Student: The target is a PepSY domain-containing protein from Xanthomonadaceae, with this sequence: MRRWILATSLALSACAAHADGLQNKWRLEISGNAESAGQIVVQVAPEKGEPIRATTQVAAGRAENAVARDIGTALQMVASNRYSVEVDDGEDVLVKKREGERDFAVTVIENTVQGVRVDIDAE

The starting design is a 76-residue minibinder: SEILEKLRKLLEKHKTTEDDDEANAALNVMVKEYAAAGGGSTAEAAAIKAMIDEYWEARAQVKKQRRLRKKNSLLG

Structure prediction before any mutation:
Amino acid sequence: MRRWILATSLALSACAAHADGLQNKWRLEISGNAESAGQIVVQVAPEKGEPIRATTQVAAGRAENAVARDIGTALQMVASNRYSVEVDDGEDVLVKKREGERDFAVTVIENTVQGVRVDIDAE
Amino acid sequence: SEILEKLRKLLEKHKTTEDDDEANAALNVMVKEYAAAGGGSTAEAAAIKAMIDEYWEARAQVKKQRRLRKKNSLLG
Repeated sequence: MRRWILATSLALSACAAHADGLQNKWRLEISGNAESAGQIVVQVAPEKGEPIRATTQVAAGRAENAVARDIGTALQMVASNRYSVEVDDGEDVLVKKREGERDFAVTVIENTVQGVRVDIDAE
Repeated sequence: SEILEKLRKLLEKHKTTEDDDEANAALNVMVKEYAAAGGGSTAEAAAIKAMIDEYWEARAQVKKQRRLRKKNSLLG
């Protein structure tokens, strides 16, 4: 009999930061410098439709404003024509839906970078 | 390289625009070229990423000036 019991015991990041609800724009606030290498995974999920995920690889020693730019770049790579991405004040990433898109939620799915905190705030 | 020259021209043309849609469209072109160049694993990709970072910083200055204009409007 097949071993379907070998379910992936992958611990999903239950400690991912996110703000509940759907909005037309969200702000990600990046705080702290990278004390370790790692990755940050941000999900943008519209009310309906396929969610998108942006994975950012971060090297140890990366300053917070550089991490914000890296997250902004990764988000823009996957945002297509659905969202606009801006890096604001050097440490904030602003994500806005484009005209015709539904309101959306933003979630930090994973953050393995010690020293860096990503807070999500509705504008 | 020829692509780096094209992207430099694109950056210089759009970095100070007040039209956010224009600015974002230009960014999207740069980010697509970054991905096409290997997404950070090649020297060309690294050069494009440096231009993207420069562009973000220029856009930050545009937003800063907007906030200063808004603050002055509320004061007077």

Where do they meet?

Tutor: The binder's second and third helices lie against a target helix carrying R69, D70, T73, Q76 and M77, and a strand that includes V85, E86, V87 and D88. Target loops add R62, D89 and R98. All structures and outcomes here come from computation, with nothing measured in an experiment. Each round changes the best design so far, called the reference.

Student: We begin with N24D. The binder's N24, in helix 2, touches target S84 and hydrogen-bonds to R98 and the V85 backbone. What happens?

Tutor: The prediction is about level, so the reference stays. Aspartate forms a salt bridge with target R98 and a hydrogen bond to Q76, which may just offset the lost strand contacts.

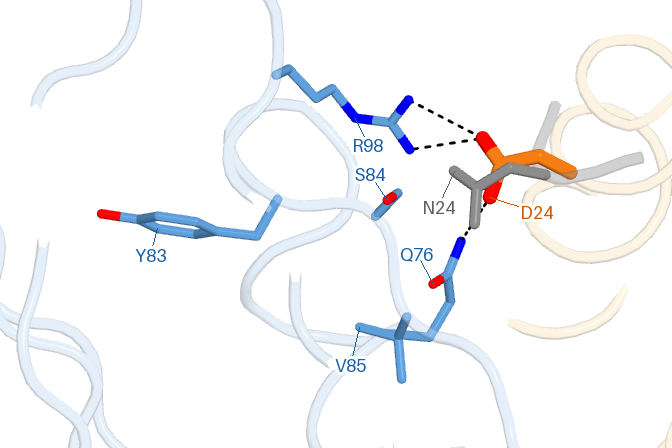
N24D near target Q76, V85 and R98, with the old side chain gray, the new one orange and target residues blue. Here and below, any dashes link polar atoms that lie close in one sampled model; the discussion ignores those that don't recur across predictions.

Student: What about D53N in helix 3? The aspartate rests against target R69 and forms a salt bridge with it, close to the like charge of D70.

Tutor: It comes out far behind in the prediction. The binder can no longer be placed with confidence, suggesting that attraction to R69 matters more than relief from D70.

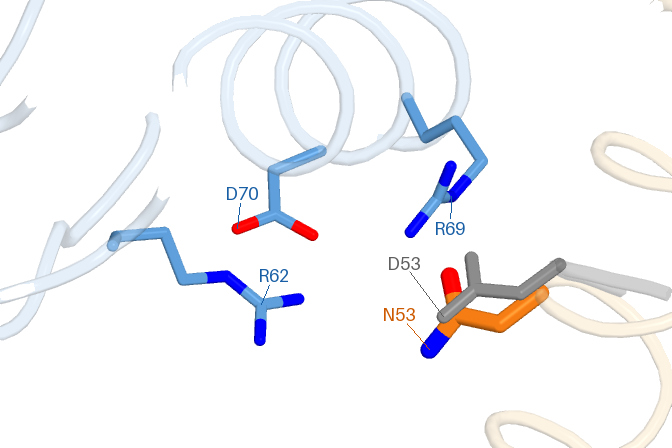
D53N beside target R62, R69 and D70.

Student: How does V31S fare? This helix 2 valine sits against target Q76 and M77.

Tutor: It underperforms badly in silico, with no reliable binding arrangement. Small, polar serine probably cannot supply the hydrophobic cover that valine gives the methionine.

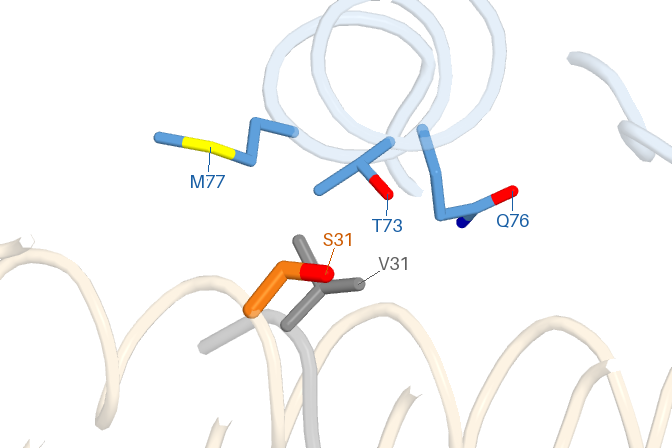
V31S with target T73, Q76 and M77.

Student: A turn further along, Y34D replaces a tyrosine lying on target T73 and M77. What follows?

Tutor: The variant falls far behind in the prediction, and its placement is uncertain. Trading a broad ring for a short acid likely removes packing and puts a charge on a poorly suited surface.

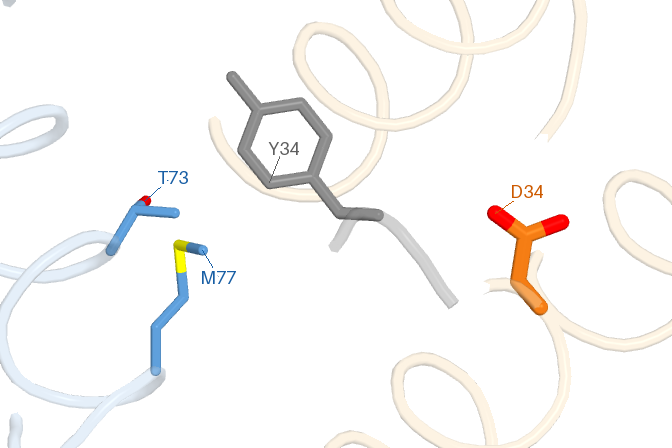
Y34D laid onto the earlier design's pose, with target T73 and M77.

Student: K49E and I52M come together in helix 3. Both original residues touch target T73, and K49 also forms a salt bridge with D70, near the positive R62.

Tutor: The pair underperforms by a wide margin in silico, yielding no trustworthy complex. Glutamate facing D70 is a plausible cause, but its effect cannot be separated from the methionine's.

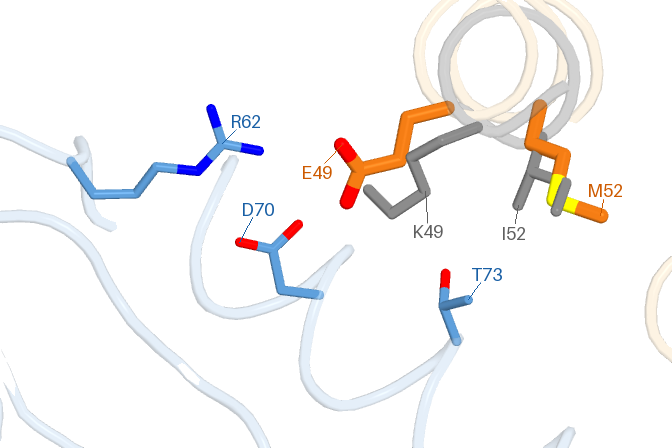
K49E and I52M laid onto the earlier design's pose, with target R62, D70 and T73.

Student: And L27K, where the helix 2 leucine leans on target Q76?

Tutor: That lands far behind in the prediction. No dependable pose emerges, perhaps because a flexible, charged lysine is a poor substitute for compact nonpolar packing.

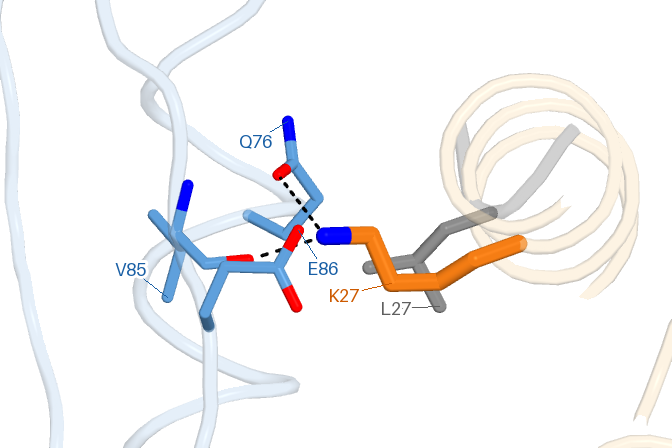
L27K near target Q76, V85 and E86.

Student: Next come W56Y and R67I in helix 3. W56 contacts target R69, G72 and V85 through V87, and hydrogen-bonds to T73. The binder's R67 makes salt bridges with target D88 and D89.

Tutor: Together they underperform heavily in silico, leaving the docking unresolved. Tyrosine may not span helix and strand as tryptophan does, and isoleucine cannot pair with acids. Either could be responsible.

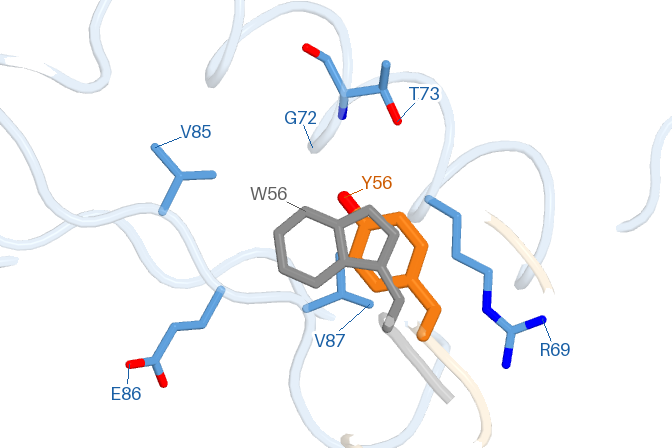
W56Y among target R69, G72, T73, V85, E86 and V87.

Student: What if D53E accompanies W56M, changing both the acid paired with target R69 and that same tryptophan?

Tutor: The prediction puts this far behind too, without a convincing pose. The charge survives, so the lost ring is a natural suspect, though the longer acid could also fit poorly.

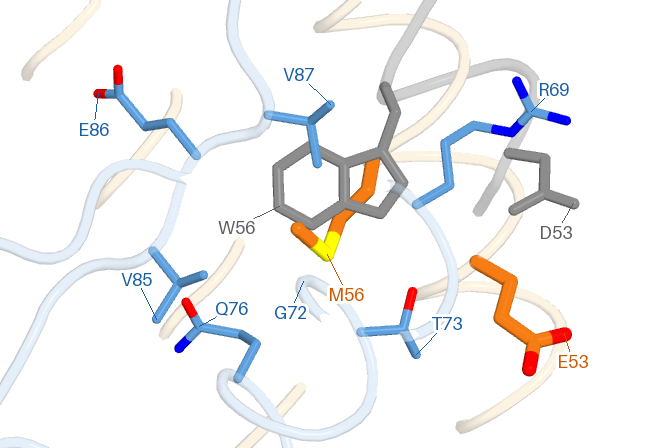
W56M and D53E with target R69, T73, Q76 and V85 through V87.

Student: K63R alters a helix 3 lysine that touches target E86 and D88, forms a salt bridge with E86 and hydrogen-bonds to the V87 backbone. How does it do?

Tutor: It comes out ahead in the prediction and becomes the reference. Arginine lies against D88 and makes its salt bridge there, despite the target's positive K96 nearby. Its longer reach and broad charged group may suit this acidic stretch.

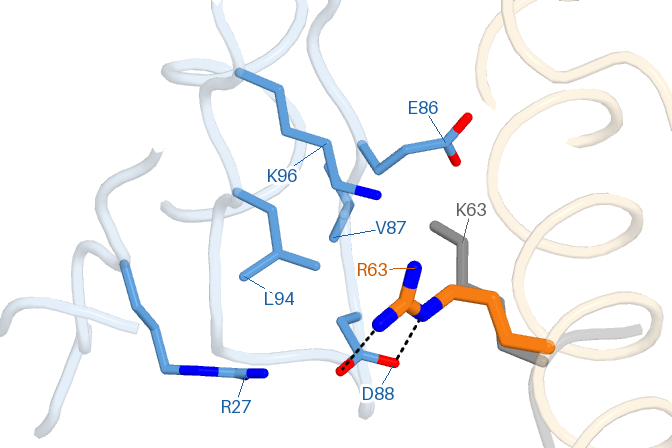
K63R near target E86, V87, D88 and K96.

Student: K49R makes the same swap at the lysine contacting target D70 and T73, near R62. What is the result?

Tutor: It greatly underperforms the new reference in silico. Arginine keeps the D70 salt bridge, the T73 contact and the proximity to R62, so the contacts do not explain the drop.

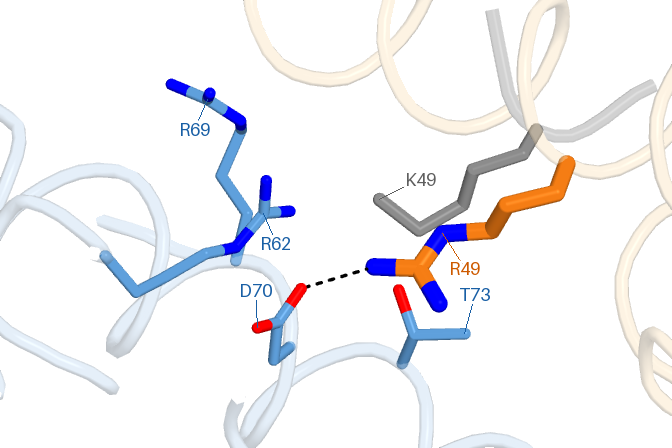
K49R with target R62, R69, D70 and T73.

Student: Now N24I with R63Y. In the reference, N24 touches target S84 and hydrogen-bonds to Q76, R98 and the V85 backbone, while R63 pairs with target D88.

Tutor: This combination comes out far behind in the prediction. Isoleucine only grazes Q76, S84 and R98, and tyrosine rests on target E86. The binder's N28 gains a hydrogen bond to Q76, apparently too little to replace the polar interactions lost at both positions.

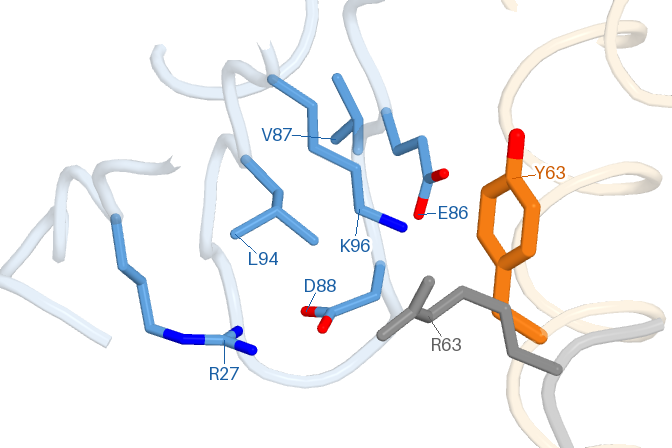
R63Y beside target E86, V87, D88 and K96.

Student: What does R63E do alone, reversing the charge that pairs with target D88?

Tutor: In silico, it underperforms severely. Glutamate sits near D88, presumably turning attraction into repulsion.

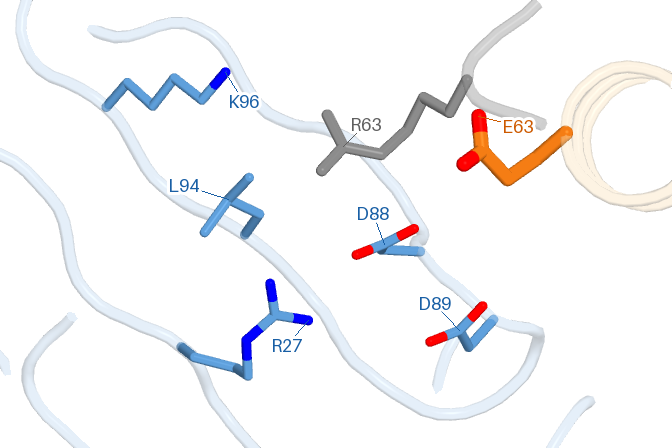
R63E near target D88, D89 and K96.

Student: And R63V, giving that partner of D88 a small, neutral side chain?

Tutor: It also ends far behind in the prediction. Valine scarcely reaches target E86 and D88. Avoiding repulsion seems insufficient, and the position appears to favor a long, positive side chain.

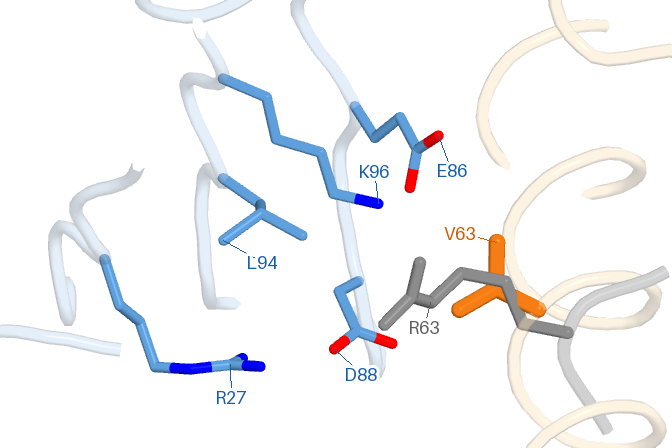
R63V with target E86, D88 and K96.

Student: N24E returns to the asparagine contacting target Q76, S84, V85 and R98. How does it compare?

Tutor: It outperforms the reference in silico and is carried forward with K63R. Glutamate forms a salt bridge with R98. Elsewhere, binder N28 hydrogen-bonds to target Q76, binder D53 pairs with target R62, and binder R63 touches target E86. The binder's D20 is also no longer close to the like-charged E86. Since aspartate paired with R98 without a gain, albeit in an earlier reference, the extra length may let the interface settle better.

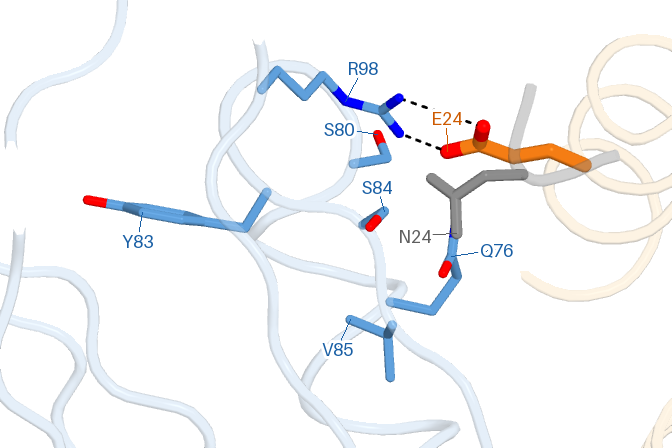
N24E among target Q76, S84, V85 and R98.

Student: What about L27M with K64T? The leucine contacts target Q76, while K64, in helix 3, just brushes target D89.

Tutor: They roughly tie with the reference in silico and are not kept. Methionine preserves the Q76 contact, and threonine has no lasting partner. A flexible nonpolar side chain seems acceptable at position 27.

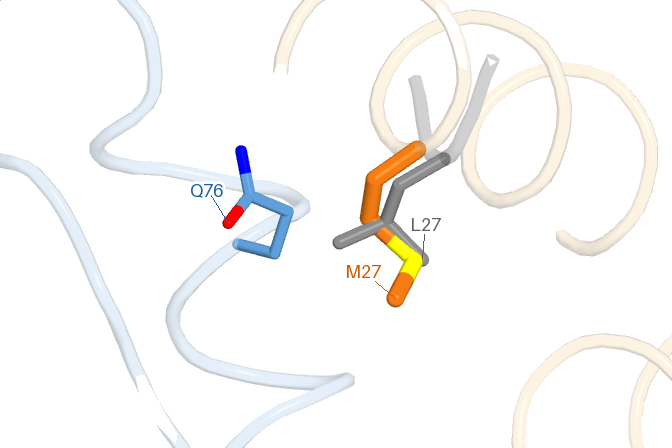
L27M beside target Q76.

Student: L27F puts a ring in place of that leucine against Q76. Does it matter?

Tutor: The design drops far behind in the prediction and has no well-defined placement. Given the lysine and methionine results, this spot probably needs nonpolar character without rigid bulk.

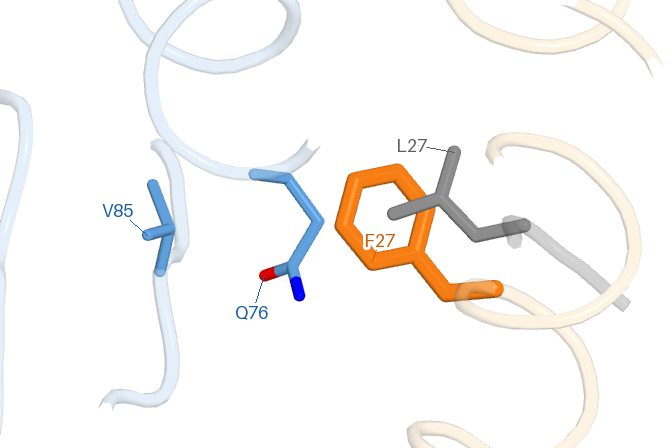
L27F with target Q76 and V85.

Student: How about I52L with D53F? I52 touches target T73, and D53 now forms salt bridges with target R62 and R69.

Tutor: The pair underperforms in silico. Leucine makes no stable contact, phenylalanine lies on R69 without either salt bridge, and the binder shifts. Its L27 moves from target Q76 to E86, its N28 switches from Q76 to R98, its V31 leaves M77, and its W56 hydrogen-bonds to the V85 backbone. Lost charge pairing may drive the shift, but neither change is isolated.

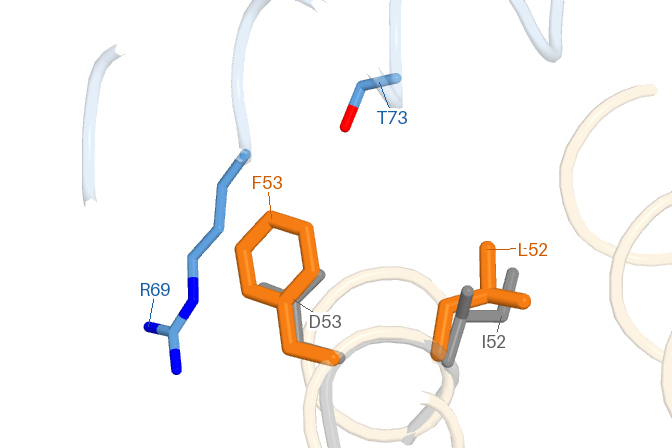
D53F and I52L near target R69 and T73, with the old binder laid onto the new pose.

Student: I3T in helix 1 comes with S41D in a loop. Neither original residue has a persistent target contact. What happens?

Tutor: They come out ahead in the prediction, and both join the reference. Neither new residue steadily touches the target, although binder E24 gains a hydrogen bond to target Q76. An indirect effect on shape or charge is possible, but the contacts give no clear explanation or way to divide the credit.

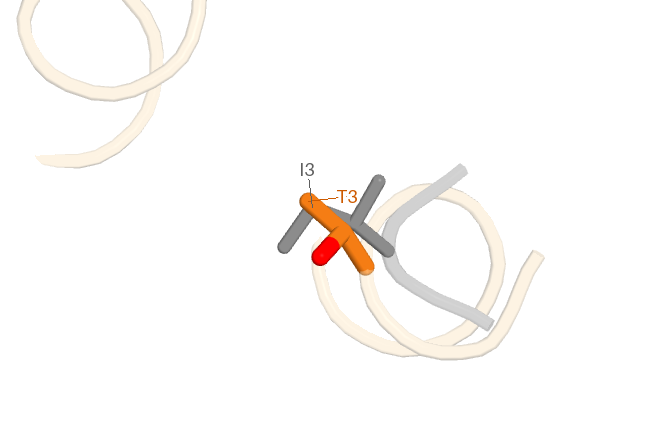
I3T, with no target residue close enough to be drawn.

Student: And Q65R, at a helix 3 glutamine with no regular partner on the target?

Tutor: The prediction hardly moves, so the reference stands. Arginine finds no steady partner either, probably because this position lies outside the interface.

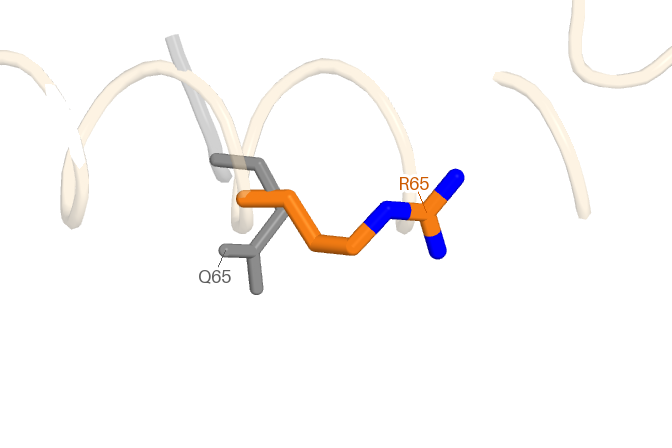
Q65R, with no target residue near enough to show.

Student: Which design is best overall?

Tutor: The one carrying I3T, N24E, S41D and K63R, which comes out far ahead of the start in the prediction and has a confidently modelled interface. Its sequence is: SETLEKLRKLLEKHKTTEDDDEAEAALNVMVKEYAAAGGGDTAEAAAIKAMIDEYWEARAQVRKQRRLRKKNSLLG

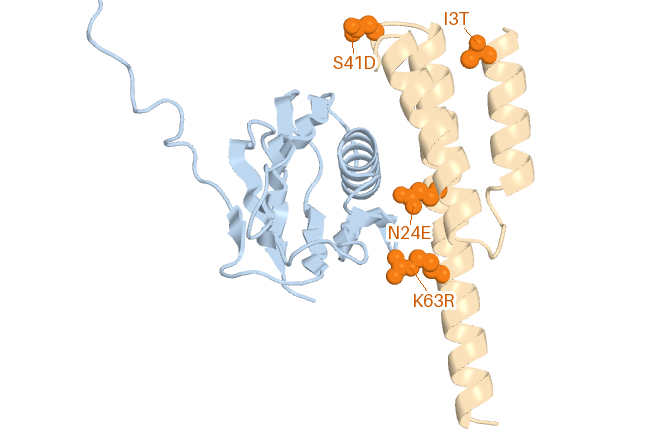
The final complex, with the target pale blue, the binder pale orange and the side chains changed by I3T, N24E, S41D and K63R as orange spheres.

Student: So what does this target want from a binder?

Tutor: The predictions favor a nonpolar center bordered by matched charges. In the center, binder L27, V31, Y34 and I52 cover target T73, Q76 and M77, while binder W56 spans the target's helix and strand. The case for I52 and W56 is less direct, since neither is changed alone.

Around them, the predictions favor glutamate at binder position 24 for target R98 and Q76, lysine at 49 for target D70, and aspartate at 53 for target R62 and R69, with binder E57 also pairing with R69. Arginines at binder positions 63 and 67 face the acidic stretch, pairing in the final model with target E86 and D89 respectively.

They argue against small polar or charged replacements in the center, a phenylalanine at 27, and removing the charge at 53 or 63. Even conservative changes depend on their setting: arginine is favored over lysine at 63, but strongly disfavored at 49.